User: A helix glutamine sits amid the hydrogen bonds between this nanobody and its target, a HAD-IB family hydrolase from a Gammaproteobacteria bacterium. What does the interface around it look like?

Target: MTVNKKLAIFDLDHTILKCNSDHSWLDYLINKGFIKREEYFEQNAEFQKKFREGNVNYKDYYEFTIQYLKDNSDHYISDIRSDFMKEIIEPSINIYALRLIHKHYEKDEELLLASGTTSIIAGPIAKRLEFKNVVCTTCEKENNIYTGRIEDPPSLGEGKLKNVQAWMKNNGFSDFNGTTFYSDSILDMPLLQKVEKPVAVNPDNDLFRVSKDLGWEIIDLPI

Starting nanobody: QVQLQESGGGLVQPGGSLRLSCAASGDFSGIFQVGWYRQAPGHQRELVAVKVSEDSESYTESVKGRFTISRDNARKMVYLQMNSLKPEDTAVYYCNALELFGILFGSESYDYWGQGTQVTVSS

Structure prediction before any mutation:
């Protein structure tokens, strides 16, 4: 089914939030004793070496970060997630990004949150931000129990583009006409290159350089 | 650990075509983005084309419809097909590869550059 609405797509981390939400979530779990600090840091250091060497499988890293959920239901983390939302996410919301989202809402545009953030926290964050539609990195479940795996592909880079395109097909958006995408990161180039109106928000140095040269809009939101 | 070498530049008449090639050596598997930049005398280096994936590329406005960037990962090659060349396209053309690190904890990046190849479009 084809809709006659414009689509405003927003990255989450460092675009709407002043933080990286998955990183903040892992830090929160470690600081609260939910994940053992020593075990996490040893394995994470190995992945950081692989990242610096260019030998990383992002799916493997995501699955490492959610291993504590394997064979558990969502109730296992409900209370600590509620505390995380109040203590970490709420203060991290950039009010100027909320005003930007509201402008698109007032124009009766469809809103989509598109983030690499795992589904564990992406849903509650989207609800708090009043996004009805979310594309994220989905943590796999079987019979409402987490398997410890993610659904392929993670919503990063080209994977984010593929997952957004799939959502668009299922929601009546046949092409990128009338689309706007807000992001801070060069990693989002695959989706930025497809939308009608790419917008760099507080961009990293690489995205700033490319945006300036390509004539893309650049906005600086107060932090 | 990536080295880039351009070839295919030269002198051409207006309306002509050239195909630039960029051969990469070393570990190309970590390269996120490839691109072509150019620098005319008295001007700053400017982006011409950038490509991330098979279906993802962008061009500066002055070359849209005339230039095509492509990438062959198996051969470790980056190409720029330049058609309908104009005197304003005269510049040294540089191949670029961007490597990204630490994406999940904040991005770090490193640019690799070739030494450049001269393209001259006679007036």
């Amino acid at each position: 089914m084809t809709v006659n609405k414009k689509l405003a797509i927003f990255d989450l981390d460092h675009t709407i939030l002043k933080c990286n939400s998955d990183h903040s979530w892992l830090d929160y779990l470690i600081n609260k004793g939910f994940i053992k600090r020593e075990e996490y840091f040893e394995q994470n250091a190995e992945f950081q070496k692989k990242f610096r060497e260019g030998n990383v499988n992002y799916k493997d890293y995501y699955e490492f970060t959610i291993q504590y959920l394997k064979d558990n239901s969502d109730h296992y983390i409900s209370d600590i997630r509620s505390d995380f939302m109040k203590e970490i996410i709420e203060p991290s919301i950039n009010i100027y990004a909320l005003r930007l989202i509201h402008k698109h809402y007032e124009k009766d545009e469809e809103l989509l949150l598109a983030s690499g953030t795992t589904s564990i926290i992406a849903g509650p964050i989207a609800k708090r931000l009043e996004f009805k539609n979310v594309v994220c990195t989905t943590c796999e479940k079987e019979n409402n129990i987490y398997t410890g795996r993610i659904e392929d592909p993670p919503s990063l880079g080209e994977g984010k583009l593929k997952n957004v395109q799939a959502w668009m097909k299922n929601n009546g958006f046949s092409d990128f006409n009338g689309t706007t995408f807000y992001s801070d990161s060069i990693l989002d180039m695959p989706l930025l290159q497809k939308v009608e109106k790419p917008v760099a928000v507080n961009p990293d140095n690489d995205l700033f350089r490319v945006s300036k040269d390509l004539g893309w809009e650049i906005i600086d939101l107060p932090i | 650990q990536v080295q880039l070498q351009e070839s295919g530049g030269g002198l051409v008449q207006p309306g002509g075509s050239l195909r630039l090639s960029c051969a990469a050596s070393g570990d190309f598997s970590g390269i996120f983005q490839v691109g072509w930049y150019r620098q005319a005398p008295g001007h700053q280096r400017e982006l011409v084309a950038v490509k991330v994936s098979e279906d993802s590329e962008s061009y500066t406005e002055s070359v849209k419809g005339r230039f095509t960037i492509s990438r062959d990962n198996a051969r470790k090659m980056v190409y720029l097909q330049m058609n309908s060349l104009k005197p304003e396209d005269t510049a040294v053309y540089y191949c670029n590869a961007l490597e990204l690190f630490g994406i999940l904890f904040g991005s770090e990046s490193y640019d690799y550059w070739g030494q450049g190849t001269q393209v001259t479009v006679s007036s």

Reply: That is target Q193, numbering each chain sequentially rather than by an antibody scheme. It hydrogen-bonds to the binder's CDR2 through S56, S58 and the V50 backbone. Binder F32 and L100 cover target I186 and L187, while CDR3 reaches target H23, Y61 and Y62. All structures and binding effects here are predictions, not experimental findings.

User: Which better describes the S56Y variant, as modelled: a stronger binder than the start, or a weaker one?

Reply: A weaker one, by prediction, so the start stays. Tyrosine keeps contact with target P190 and reaches E158, L161 and K194, but forfeits serine's hydrogen bond to Q193. Binder D55 also loses its backbone bond to target K194. New contacts, here and elsewhere, apparently cannot compensate.

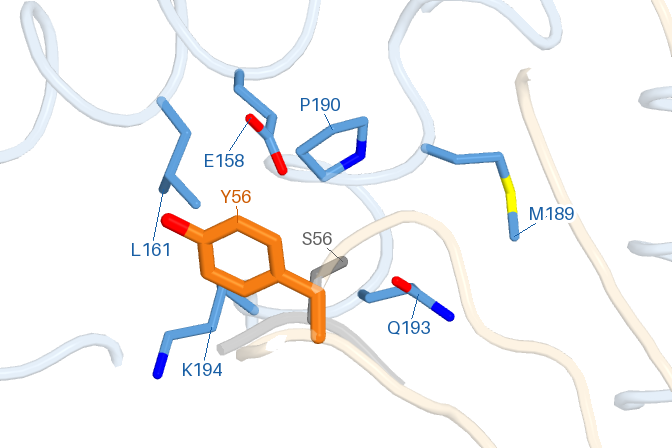
S56Y near target P190, Q193 and K194, with the old side chain gray, the new one orange and target residues blue. Each close-up shows one of several predicted models, with close polar atoms joined by dashes; some don't hold up in repeat predictions, and the text doesn't count them.

User: Is S58F predicted to bind less well than the start?

Reply: Yes, much weaker binding is predicted. Binder S58 hydrogen-bonds to target Q193 and rests against L214. The variant cannot be placed reliably, but phenylalanine lacks the hydroxyl and may be too bulky.

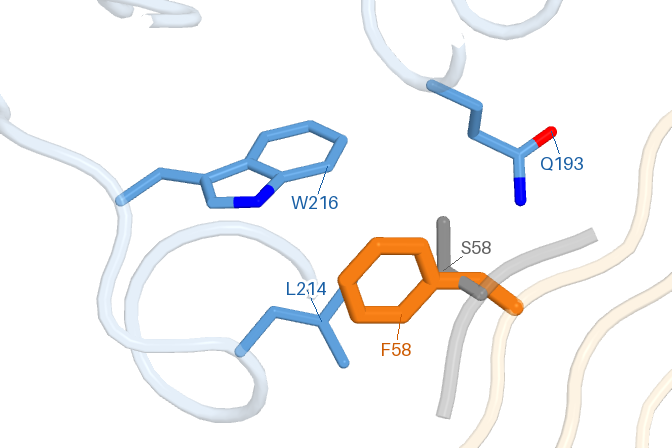
S58F beside target Q193, L214 and W216.

User: Would E99R with F105W hurt the binder's predicted grip?

Reply: No, it is predicted to improve it, and both changes carry forward. In CDR3, E99 only grazes target G54, whereas arginine hydrogen-bonds to the target's E53 backbone. Tryptophan's broader ring keeps target H23 and Y61, trading Q48 for N20, D22 and L26. Either change could be responsible.

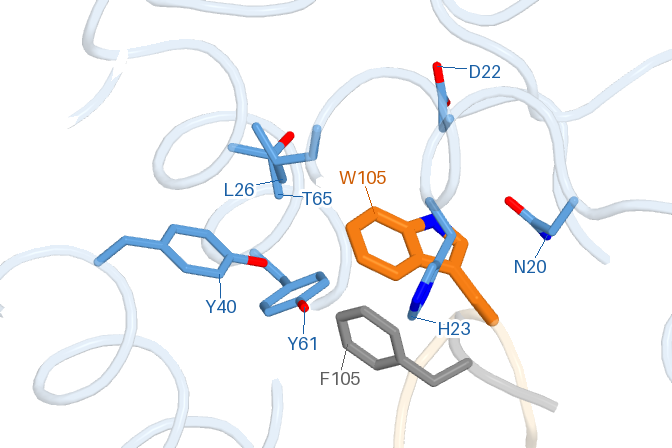
F105W among target N20, D22, H23, L26 and Y61.

User: Rate V52S as a change to this new design.

Reply: Beneficial, the predictions say, so it is kept. Like valine, this CDR2 serine lies against target M189 and P190, but it adds backbone and side-chain hydrogen bonds to Q193. These plausibly outweigh the losses, which include binder S56's bond to that glutamine.

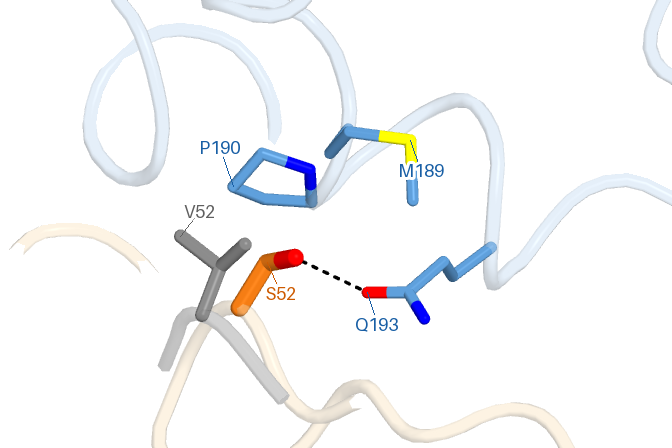
V52S beside target M189, P190 and Q193.

User: Tell me what S52F with S58N does to computed affinity.

Reply: It lowers predicted affinity far below that of the best design so far. Both serines hydrogen-bond to target Q193, and larger replacements may disrupt that arrangement, though there is no dependable pose to inspect.

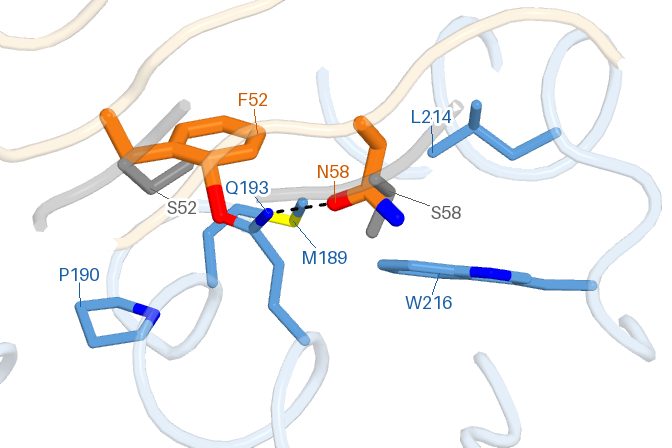
S52F and S58N around target P190, Q193 and L214.

User: Is the variant with S53L and S58Q predicted to be stronger or weaker than the best design so far?

Reply: Much weaker, as modelled. In CDR2, leucine keeps target E158 but loses P190. Glutamine bonds to the target's Q193 backbone and reaches W216, while binder S52 loses its M189 contact and backbone bond to Q193. The longer side chains may unseat the loop.

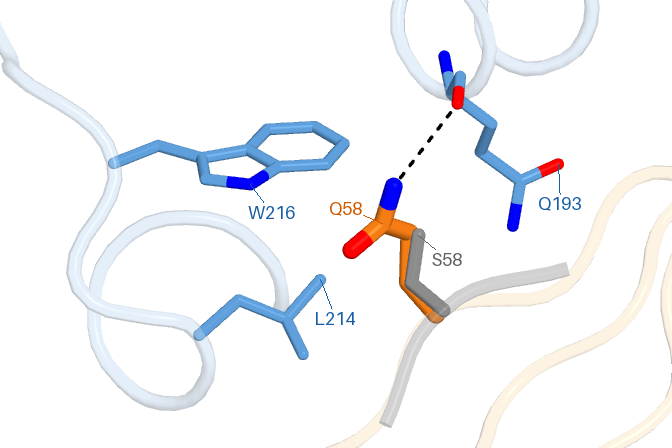
S58Q beside target Q193, L214 and W216.

User: Is S52Y with S109T expected to bind less well?

Reply: Yes, far weaker binding is expected. Binder S52 hydrogen-bonds to target Q193, and S109, in CDR3, to target D206. The variant's placement is uncertain. Crowding by tyrosine is plausible, but threonine may contribute.

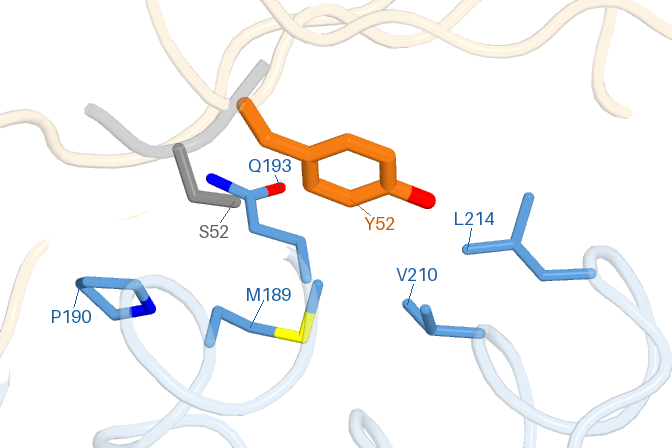
S52Y near target M189, P190 and Q193.

User: Would S53G, I103P and S107L together hurt the modelled grip?

Reply: No, the computed grip improves, making this the best design so far. Glycine gives up most of serine's contact with target E158 and P190. In CDR3, proline meets target F51 where isoleucine meets Q48, and leucine reaches hydrophobic L187 where serine has no lasting partner. Binder E54 and G102 gain backbone hydrogen bonds to target E158 and Y58, respectively. Loop shape and added burial may both help, but no change is isolated.

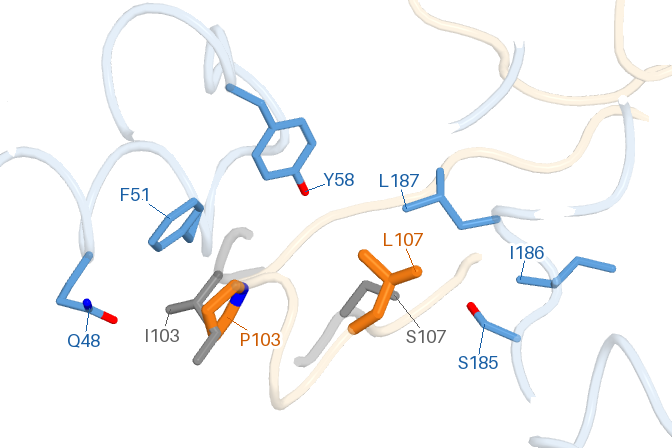
I103P and S107L with target Q48, F51, Y58 and L187.

User: Rate L100R for its effect on binding.

Reply: Most likely harmful, by prediction. This CDR3 leucine covers target I186 and L187. Arginine keeps L187 and hydrogen-bonds to target Y58 but leaves I186, suggesting that a long, charged side chain fits this hydrophobic patch less well.

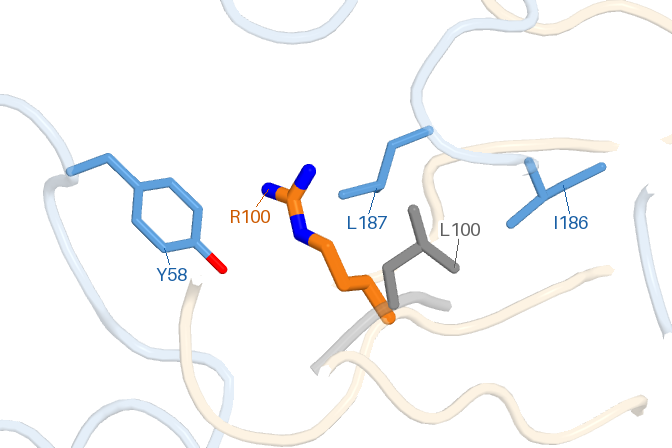
L100R beside target Y58, I186 and L187.

User: Tell me what F32Y, S52E and L107D do to computed affinity.

Reply: They sharply lower predicted affinity, and no trustworthy pose emerges. Binder F32 lies on target I186, L187, M189 and P190, L107 touches L187, and S52 bonds to Q193. Burying a hydroxyl and new negative charges on this largely nonpolar surface is probably costly.

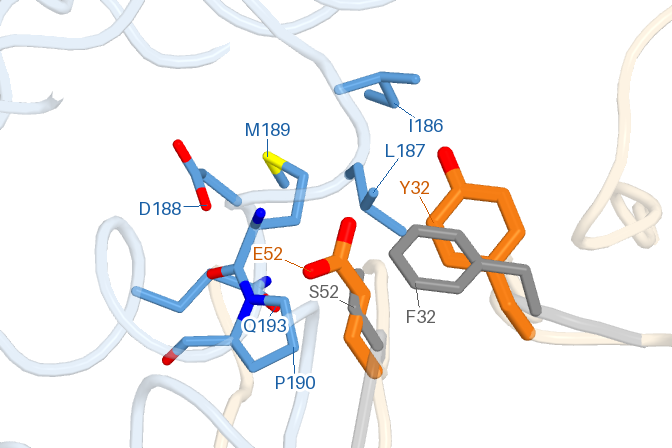
F32Y and S52E laid onto the earlier design's pose, near target I186, L187, P190 and Q193.

User: Which describes Q33M with S52T, as modelled: a stronger binder or a weaker one?

Reply: Neither; predicted binding is about equal, and the changes are not kept. In CDR1, methionine settles against target I186 and M189, which glutamine only skims. Threonine retains target P190 and a hydrogen bond to Q193, but loses M189 and the backbone bond. A small hydroxyl residue seems tolerable, though the changes might offset each other.

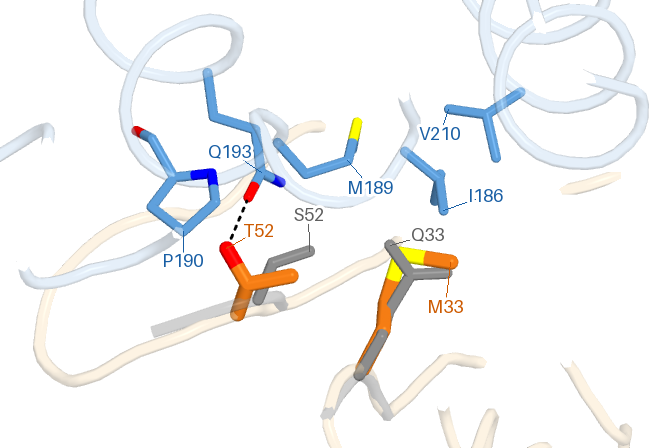
S52T and Q33M near target I186, M189, P190 and Q193.

User: Is weaker binding expected from S56G, L100A and S109M?

Reply: Yes, much weaker binding is predicted. Glycine loses serine's hydrogen bond to the target's P190 backbone, and alanine loses I186 and scarcely reaches L187. Methionine exchanges a hydrogen bond to target D206 for packing against I186, L187 and D206, apparently too little compensation.

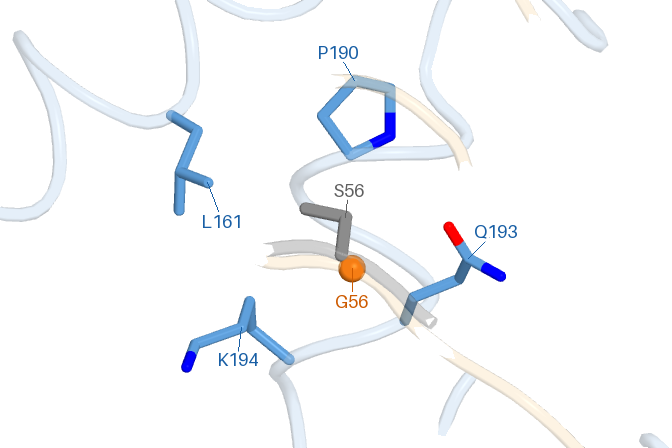
S56G near target L161, P190, Q193 and K194.

User: Would L100F hurt the binder's predicted grip?

Reply: Yes, it weakens modelled binding. Phenylalanine still touches target I186 and L187, but binder F32 loses I186, L107 loses L187, and G102 loses its bond to target Y58. The ring may displace its neighbours.

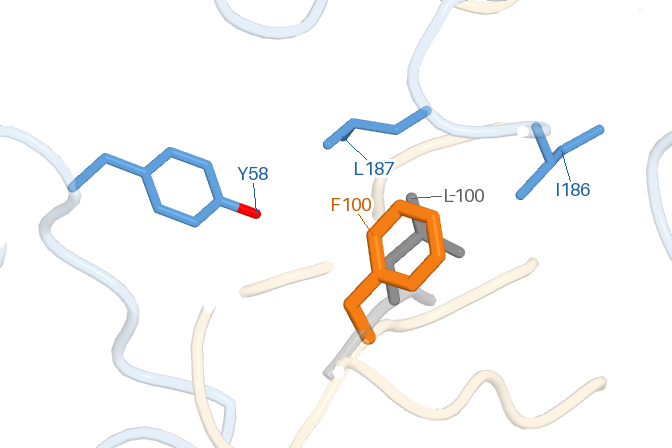
L100F beside target Y58, I186 and L187.

User: Rate the combination of S52V, P103I and W105F.

Reply: Very harmful, according to the predictions. Valine loses serine's hydrogen bonds to target Q193, and phenylalanine loses N20. Isoleucine keeps target F51 and adds Y58, but binder G102 and L104 lose that tyrosine. These reversions support the earlier gains without showing which matters most.

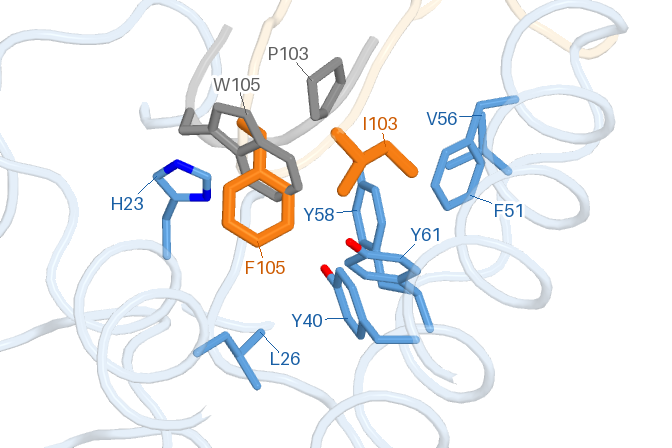
W105F and P103I among target H23, F51, Y58 and Y61.

User: Which design is best overall?

Reply: The one carrying V52S, S53G, E99R, I103P, F105W and S107L. It is predicted to bind far better than the start, with a confidently modelled interface.

Final sequence: QVQLQESGGGLVQPGGSLRLSCAASGDFSGIFQVGWYRQAPGHQRELVAVKSGEDSESYTESVKGRFTISRDNARKMVYLQMNSLKPEDTAVYYCNALRLFGPLWGLESYDYWGQGTQVTVSS

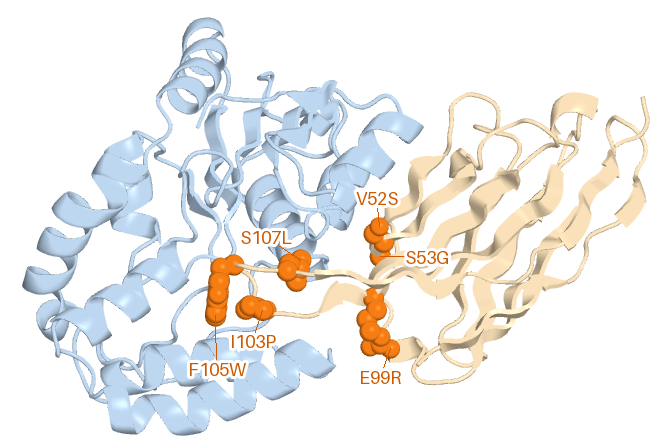
The final complex, with the target pale blue, the binder pale orange and changed side chains as orange spheres.

User: What does this target want from a binder?

Reply: The predictions favor small hydroxyl side chains at binder positions 52, 56 and 58, hydrogen-bonding around target Q193 and P190. They favor hydrophobic cover over target I186 and L187 from binder F32, L100 and L107, with leucine beating arginine and phenylalanine at 100.

The favored design also sets binder P103 against target F51 and W105 against H23 and Y61, though neither is tested alone. It retains binder S109's hydrogen bond to target D206 and D111's salt bridge to R209.

The predictions argue against bulky replacements for the CDR2 serines and against charge on the hydrophobic patch, even when a new side chain gains contacts of its own.